# Fitting a nanobody to peptide deformylase

This site on peptide deformylase mixes exposed backbone, hydrophobic side chains and a loop carrying both acidic and basic residues. A binder must cover the greasy surfaces while compensating any polar groups it takes away from water.

Target sequence: MAILNILEFPDPRLRTIAKPVEVVDDAVRQLIDDMFETMYEAPGIGLAATQVNVHKRIVVMDLSEDKSEPRVFINPEFEPLTEDMDQYQEGCLSVPGFYENVDRPQKVRIKALDRDGNPFEEVAEGLLAVCIQHECDHLNGKLFVDYLSTLKRDRIRKKLEKQHRQQA

Starting nanobody: QVQLQESGGGLVQAGGSLRLSCAASGYIDSIITMAWYRQAPGKEREFVAAIYRSGSIEYADSVKGRFTISRDNAKNTVYLQMNSLKPEDTAVYYCAAEAISGLQRLDYWGQGTQVTVSS

Here is the predicted structure of the unmutated complex.
Amino acid sequence: MAILNILEFPDPRLRTIAKPVEVVDDAVRQLIDDMFETMYEAPGIGLAATQVNVHKRIVVMDLSEDKSEPRVFINPEFEPLTEDMDQYQEGCLSVPGFYENVDRPQKVRIKALDRDGNPFEEVAEGLLAVCIQHECDHLNGKLFVDYLSTLKRDRIRKKLEKQHRQQA
Amino acid sequence: QVQLQESGGGLVQAGGSLRLSCAASGYIDSIITMAWYRQAPGKEREFVAAIYRSGSIEYADSVKGRFTISRDNAKNTVYLQMNSLKPEDTAVYYCAAEAISGLQRLDYWGQGTQVTVSS
Repeated sequence: MAILNILEFPDPRLRTIAKPVEVVDDAVRQLIDDMFETMYEAPGIGLAATQVNVHKRIVVMDLSEDKSEPRVFINPEFEPLTEDMDQYQEGCLSVPGFYENVDRPQKVRIKALDRDGNPFEEVAEGLLAVCIQHECDHLNGKLFVDYLSTLKRDRIRKKLEKQHRQQA
Repeated sequence: QVQLQESGGGLVQAGGSLRLSCAASGYIDSIITMAWYRQAPGKEREFVAAIYRSGSIEYADSVKGRFTISRDNAKNTVYLQMNSLKPEDTAVYYCAAEAISGLQRLDYWGQGTQVTVSS
């Protein structure tokens, strides 16, 4: 398994719209394994393939206490089941060091394929609902900073651009 | 962010007992695990005991039957009752917390408390 490079805002590759996976084969499963290793090492609870510069609609997640419940979402879609919104302070491996409140529907229905390509459906609330919406946004080229005021987003952009120049 | 404050360390004779405390403050709702680790001079840090949000408990084999981890949710405090202490238990004991915050896993550590067991 390999540690993949995580793209950081404002890298324009984060804005790429991911393409559906047509066949869940061993190459897709190898990517999934690499994404889990990358997620656990970062460390995060979710990772979308867009964040590692792979433009396939793949999300990996583990919300368990002991990293024992890896979850795979291939070609994920979700539908809000309520107009009620919950606020959660989000962060992102692609926006390191910044955390901001984001409002999202508190309950969604998820449809996806699992690691073996089998379809499944699940109603999500709480952390799963936040995480799946956050990760699906990545597949559509959207970041949590897009929910912020233009002023806040520009400040974050400038700070990260400065940071990246100092590292280069 | 989460802050951890340990207390209760000290010097004790072999066969004696100590009770360590670790008080958590800050954004404590994000905590999913509280644990104790220890590090003796010249050795790597080693796991001692953990208590999960679920209430599940885990012990290192070297301390089973002698140490008891417990939690007081009203005080956001985790305890380590150490009985039948041996000189081999001499170490700096660290409280640790794992949290999920900002869609990330974050580890927090206390400053450590010295436990010295004299023969």

All structures and effects here come from computation, not experiment. Residues are numbered sequentially along each chain, without an antibody numbering scheme. Each mutant is made from, and compared with, the best design so far, called the parent.

## CDR3 along the target's backbone and side chains

The first mutant has arginine in place of Ile100 and isoleucine in place of Leu103, and is predicted to bind worse. In the parent, Ile100 rests against target Ile45 and Leu127. Leu103 contacts target Ile45, Tyr88, Glu90 and His134, and shares a backbone hydrogen bond with Ile45. The mutant cannot be placed reliably. A charge in hydrophobic surroundings or branching close to the backbone could be responsible, but the mutations are not tested separately.

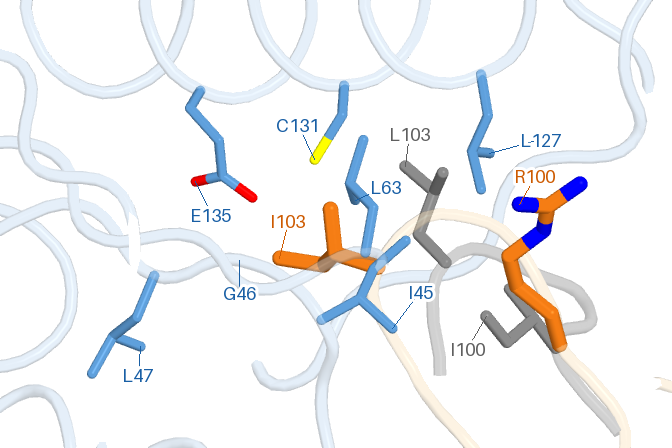
Arginine in place of Ile100 and isoleucine in place of Leu103, overlaid on the parent's pose near target Ile45 and Leu127, with old side chains gray, new ones orange and target residues blue. These views use one predicted model apiece and draw its polar contacts as dashes; the text counts only contacts that most of the models share.

Tryptophan in place of Arg105 is inferior by the score. The arginine forms a salt bridge with target Asp62, hydrogen-bonds to the backbone of Asp62 and Ser64, and lies against Pro43, Ile45 and Lys67. Its own backbone bonds to that of target Pro43. Tryptophan cannot supply the salt bridge, which may matter here, although its position is uncertain.

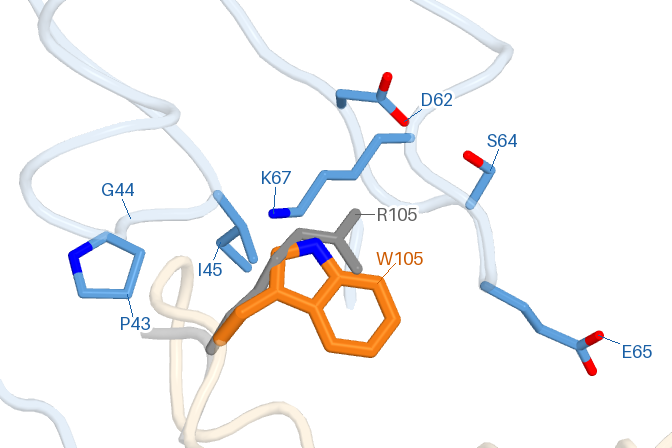
Tryptophan in place of Arg105, overlaid on the parent's pose near target Pro43, Asp62 and Lys67.

Serine in place of Gly102 is predicted to be harmful. The glycine makes a backbone hydrogen bond with target Gly91, and no dependable arrangement emerges for serine. Such a close approach of main chains may leave little room for a side chain.

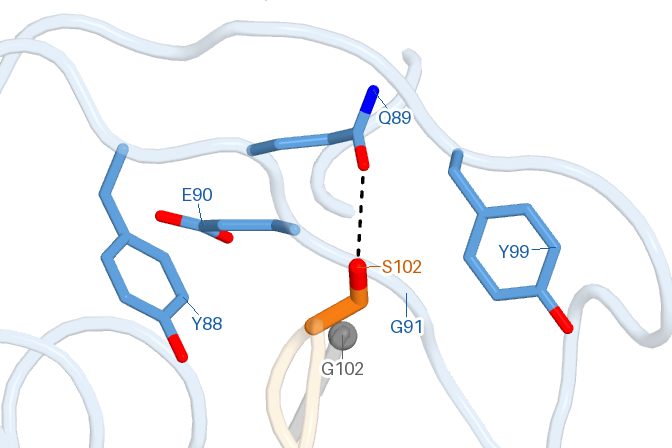
Serine in place of Gly102, beside target Glu90 and Gly91.

With tyrosine in place of Ile100, the nanobody is predicted to bind more weakly. Its contacts are unresolved, but a large ring with a hydroxyl may fit poorly where isoleucine meets target Ile45 and the helix residue Leu127.

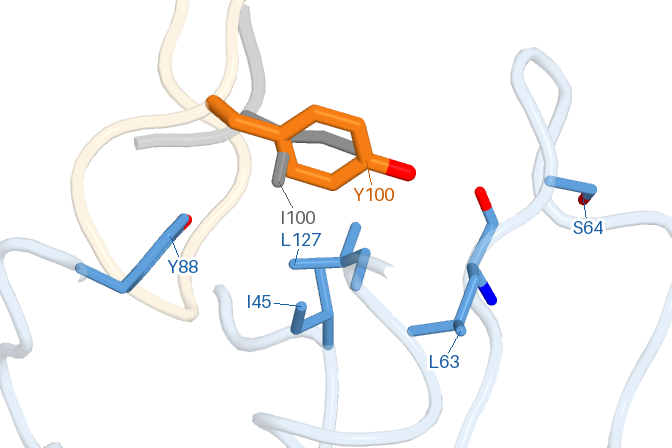
Tyrosine in place of Ile100, overlaid on the parent's pose near target Ile45 and Leu127.

Serine in place of Arg105 is predicted to bind worse. The modelled complex is uncertain, though serine seems too short to reach target Asp62 or to cover Pro43 and Ile45 as arginine does.

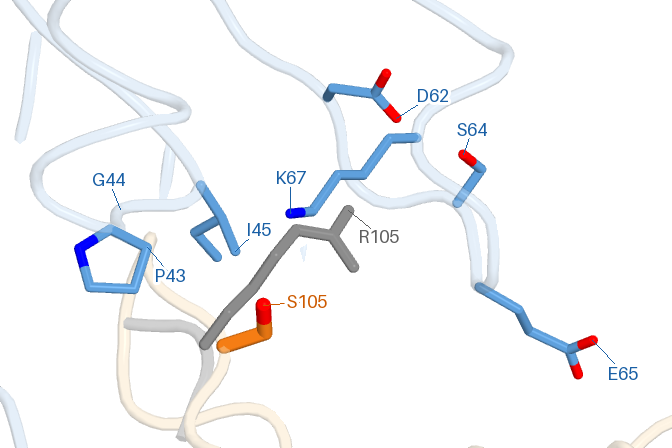
Serine in place of Arg105, overlaid on the parent's pose near target Pro43, Ile45 and Asp62.

Threonine in place of Gly102 gives a mutant that is inferior by the score. Like serine, it yields no trustworthy placement. Its branched side chain may obstruct the backbone's approach to target Gly91.

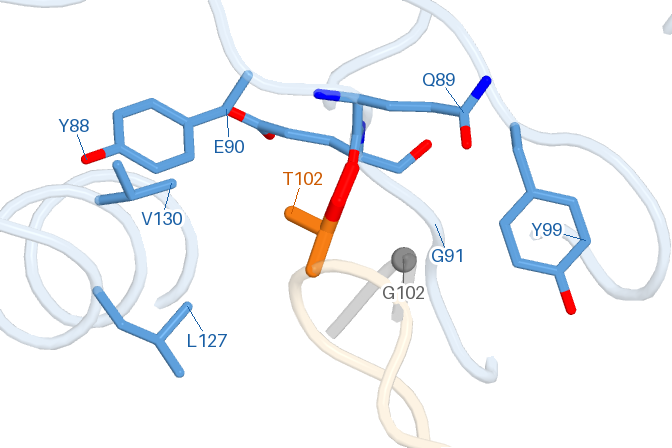
Threonine in place of Gly102, near target Tyr88, Gly91 and Val130.

Tyrosine in place of Arg105 is predicted to be harmful. Its ring offers packing surface but no charge to pair with target Asp62. Without a reliable structure, that explanation remains tentative.

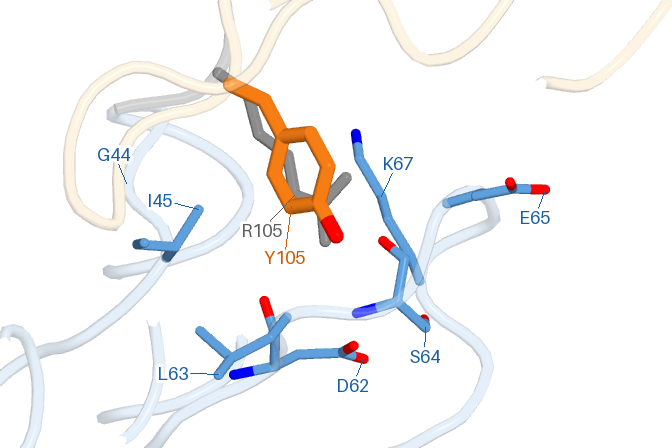
Tyrosine in place of Arg105, overlaid on the parent's pose near target Ile45, Asp62 and Lys67.

A mutant with histidine in place of Arg105 is predicted to bind more weakly. Its geometry is also unsettled. Shorter and mostly neutral, histidine probably cannot reproduce arginine's bonds to target Asp62 and Ser64. The starting design remains the parent.

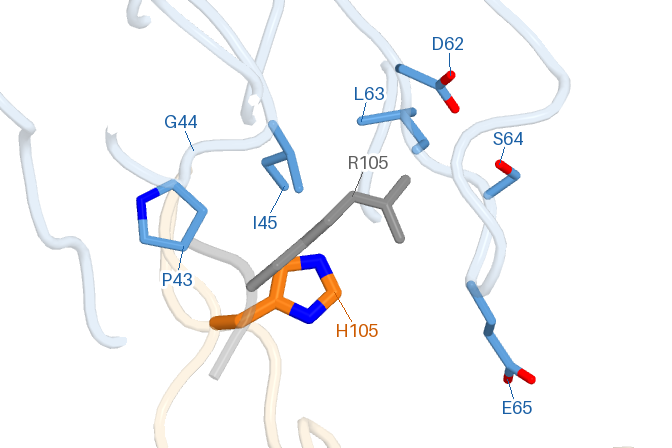
Histidine in place of Arg105, near target Pro43, Asp62 and Ser64.

## The CDR2 periphery

Lysine in place of Glu58 is predicted to be helpful, and this mutant becomes the parent. Neither residue has a lasting contact with the target, so contacts do not explain the gain. Reversing the charge might suit the target's acidic groups at a distance.

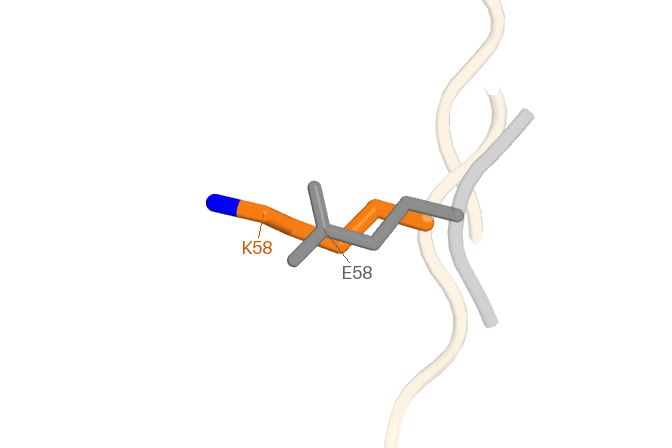
Lysine in place of Glu58, with no target residue near enough to draw.

## CDR3 and CDR1 at the charged loop

Isoleucine in place of Ser101, together with tryptophan in place of Arg105, is predicted to bind more tightly, and both mutations are carried forward. Where Ser101 only grazes target Tyr88, Ile101 sits against target Tyr99. Trp105 gives up arginine's bonds to target Asp62 and Ser64, keeps the packing against Pro43, Ile45 and Lys67, and adds Glu65. It also makes the backbone hydrogen bond to target Pro43, which the Lys58 parent lacks. Elsewhere, binder Glu98 gains a salt bridge with target Lys67.

The same tryptophan is unfavorable in the starting design, so its effect appears to depend on context. Ile101, Lys58 or both may help the loop accommodate it, or Ile101 may outweigh its cost. Neither new mutation can be credited alone.

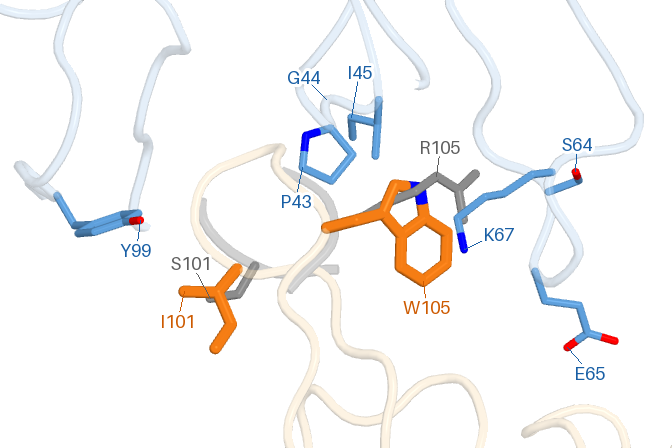
Isoleucine in place of Ser101 and tryptophan in place of Arg105, with target Pro43, Glu65, Lys67 and Tyr99.

Methionine in place of Thr33, in CDR1, is inferior by the score. Threonine brushes target Glu65, whereas methionine finds no consistent partner, and the salt bridge from binder Glu98 to target Lys67 disappears. The longer side chain may disturb the neighboring CDR3.

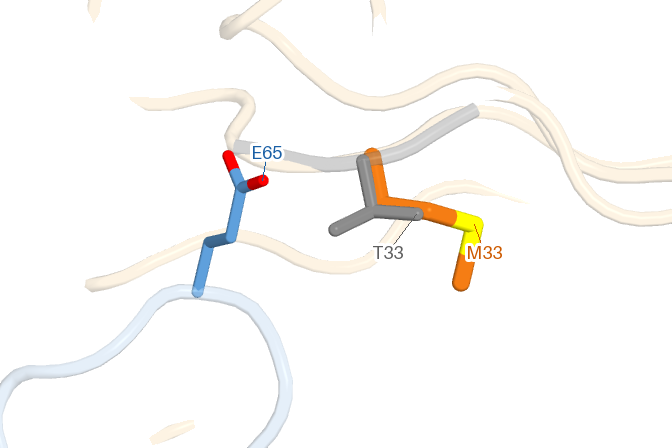
Methionine in place of Thr33, near target Glu65.

## CDR3 from position 101 to 106

With histidine in place of Leu106, the nanobody is predicted to bind better and becomes the parent. Both side chains only skim target Tyr99, so the contacts offer no clear reason.

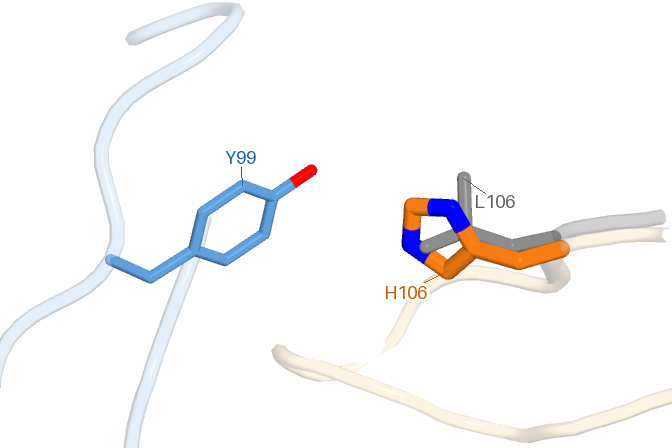
Histidine in place of Leu106, beside target Tyr99.

Proline in place of Gly102 is predicted to bind far worse. The parent's backbone bond to target Gly91 cannot be confirmed, because the mutant has no credible placement. Proline lacks an amide hydrogen and restricts backbone angles. Together with serine and threonine, it suggests that this position needs glycine's small size or conformational freedom.

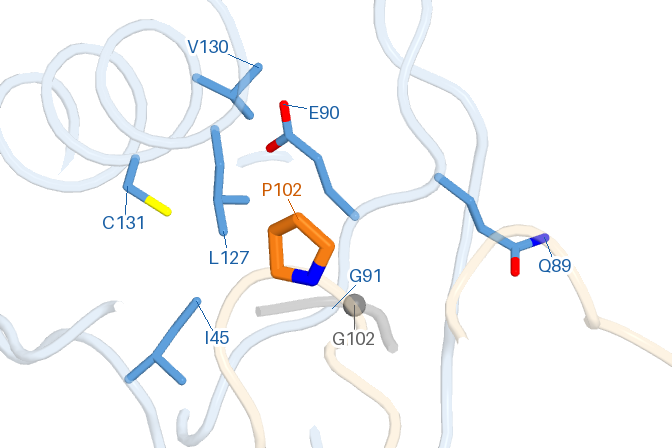
Proline in place of Gly102, near target Glu90, Gly91 and Val130.

Valine in place of Leu103 is predicted to be very harmful. In this parent, leucine touches target Ile45, Tyr88 and His134 while bonding to the Ile45 backbone. Valine's contacts cannot be assigned, but it is shorter and branches nearer the main chain. The isoleucine tried earlier shares that branching, so shape may matter as well as hydrophobicity.

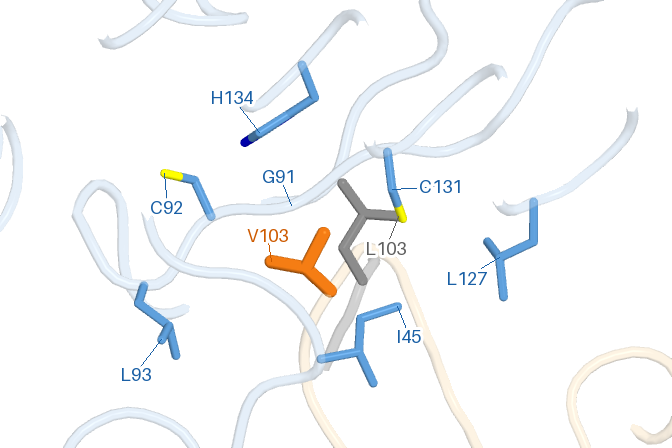
Valine in place of Leu103, among target Ile45, Cys92 and His134.

Histidine in place of Trp105 is far inferior by the score. It keeps the backbone bond to target Pro43 and the packing against Pro43, Ile45 and Lys67, but loses Glu65. Binder Tyr52 also loses its contact with target Asp66, and binder Glu98 its salt bridge with target Lys67. The larger ring may help hold this target loop against the rest of the nanobody.

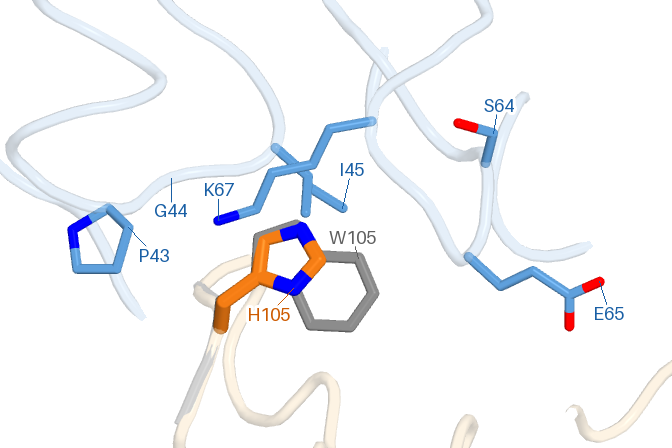
Histidine in place of Trp105, near target Pro43, Glu65 and Lys67.

Leucine in place of Ile101 is predicted to be harmless, with about the same result as the parent, which is retained. In this background, either side chain makes only glancing contact with target Gln89 and Tyr99, which may explain the tolerance.

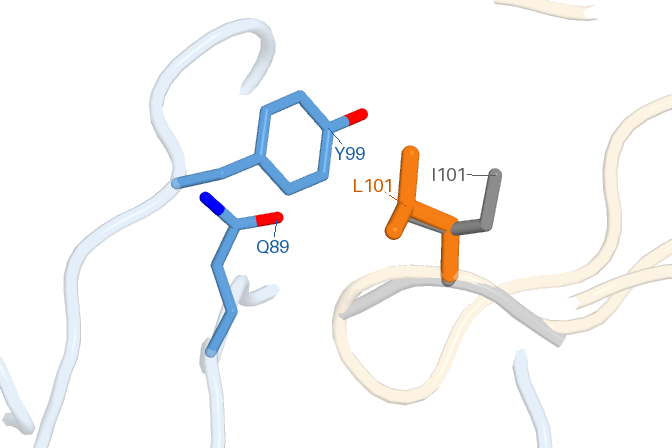
Leucine in place of Ile101, beside target Gln89 and Tyr99.

## The whole interface

The best design carries Lys58, Ile101, Trp105 and His106. It is predicted to bind far better than the start, and its interface is modelled with confidence.

Its sequence: QVQLQESGGGLVQAGGSLRLSCAASGYIDSIITMAWYRQAPGKEREFVAAIYRSGSIKYADSVKGRFTISRDNAKNTVYLQMNSLKPEDTAVYYCAAEAIIGLQWHDYWGQGTQVTVSS

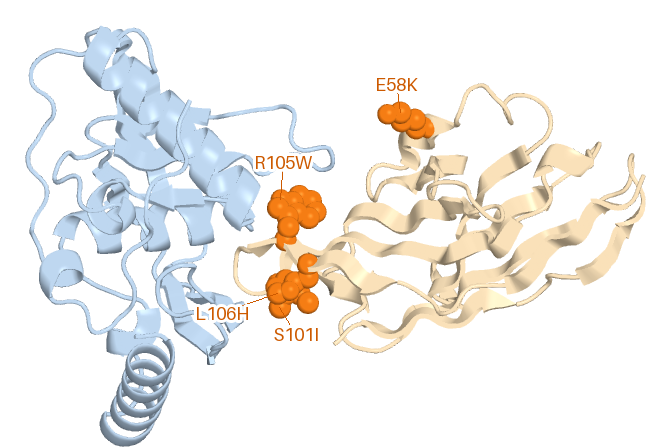
The final complex, with the target pale blue, the binder pale orange and side chains that differ from the start as orange spheres.

The predictions favor a CDR3 whose backbone, at positions 102, 103 and 105, pairs with target Gly91, Ile45 and Pro43. They prefer isoleucine at 100, glycine at 102 and leucine at 103, while Gln104 lies against target Leu93. At 105, arginine leads in the starting background, but the best design uses tryptophan alongside an aliphatic residue at 101. Around this core, binder Ile32, Tyr52 and Ser54 meet target Glu65, and binder Glu98 pairs with target Lys67. Binder Lys58 and His106 are favored without a clear contact to explain them.

The predictions argue against adding a side chain at 102, and against valine at 103, tyrosine at 100, methionine at 33, and serine, histidine or tyrosine at 105. They also favor judging position 105 together with the rest of its loop.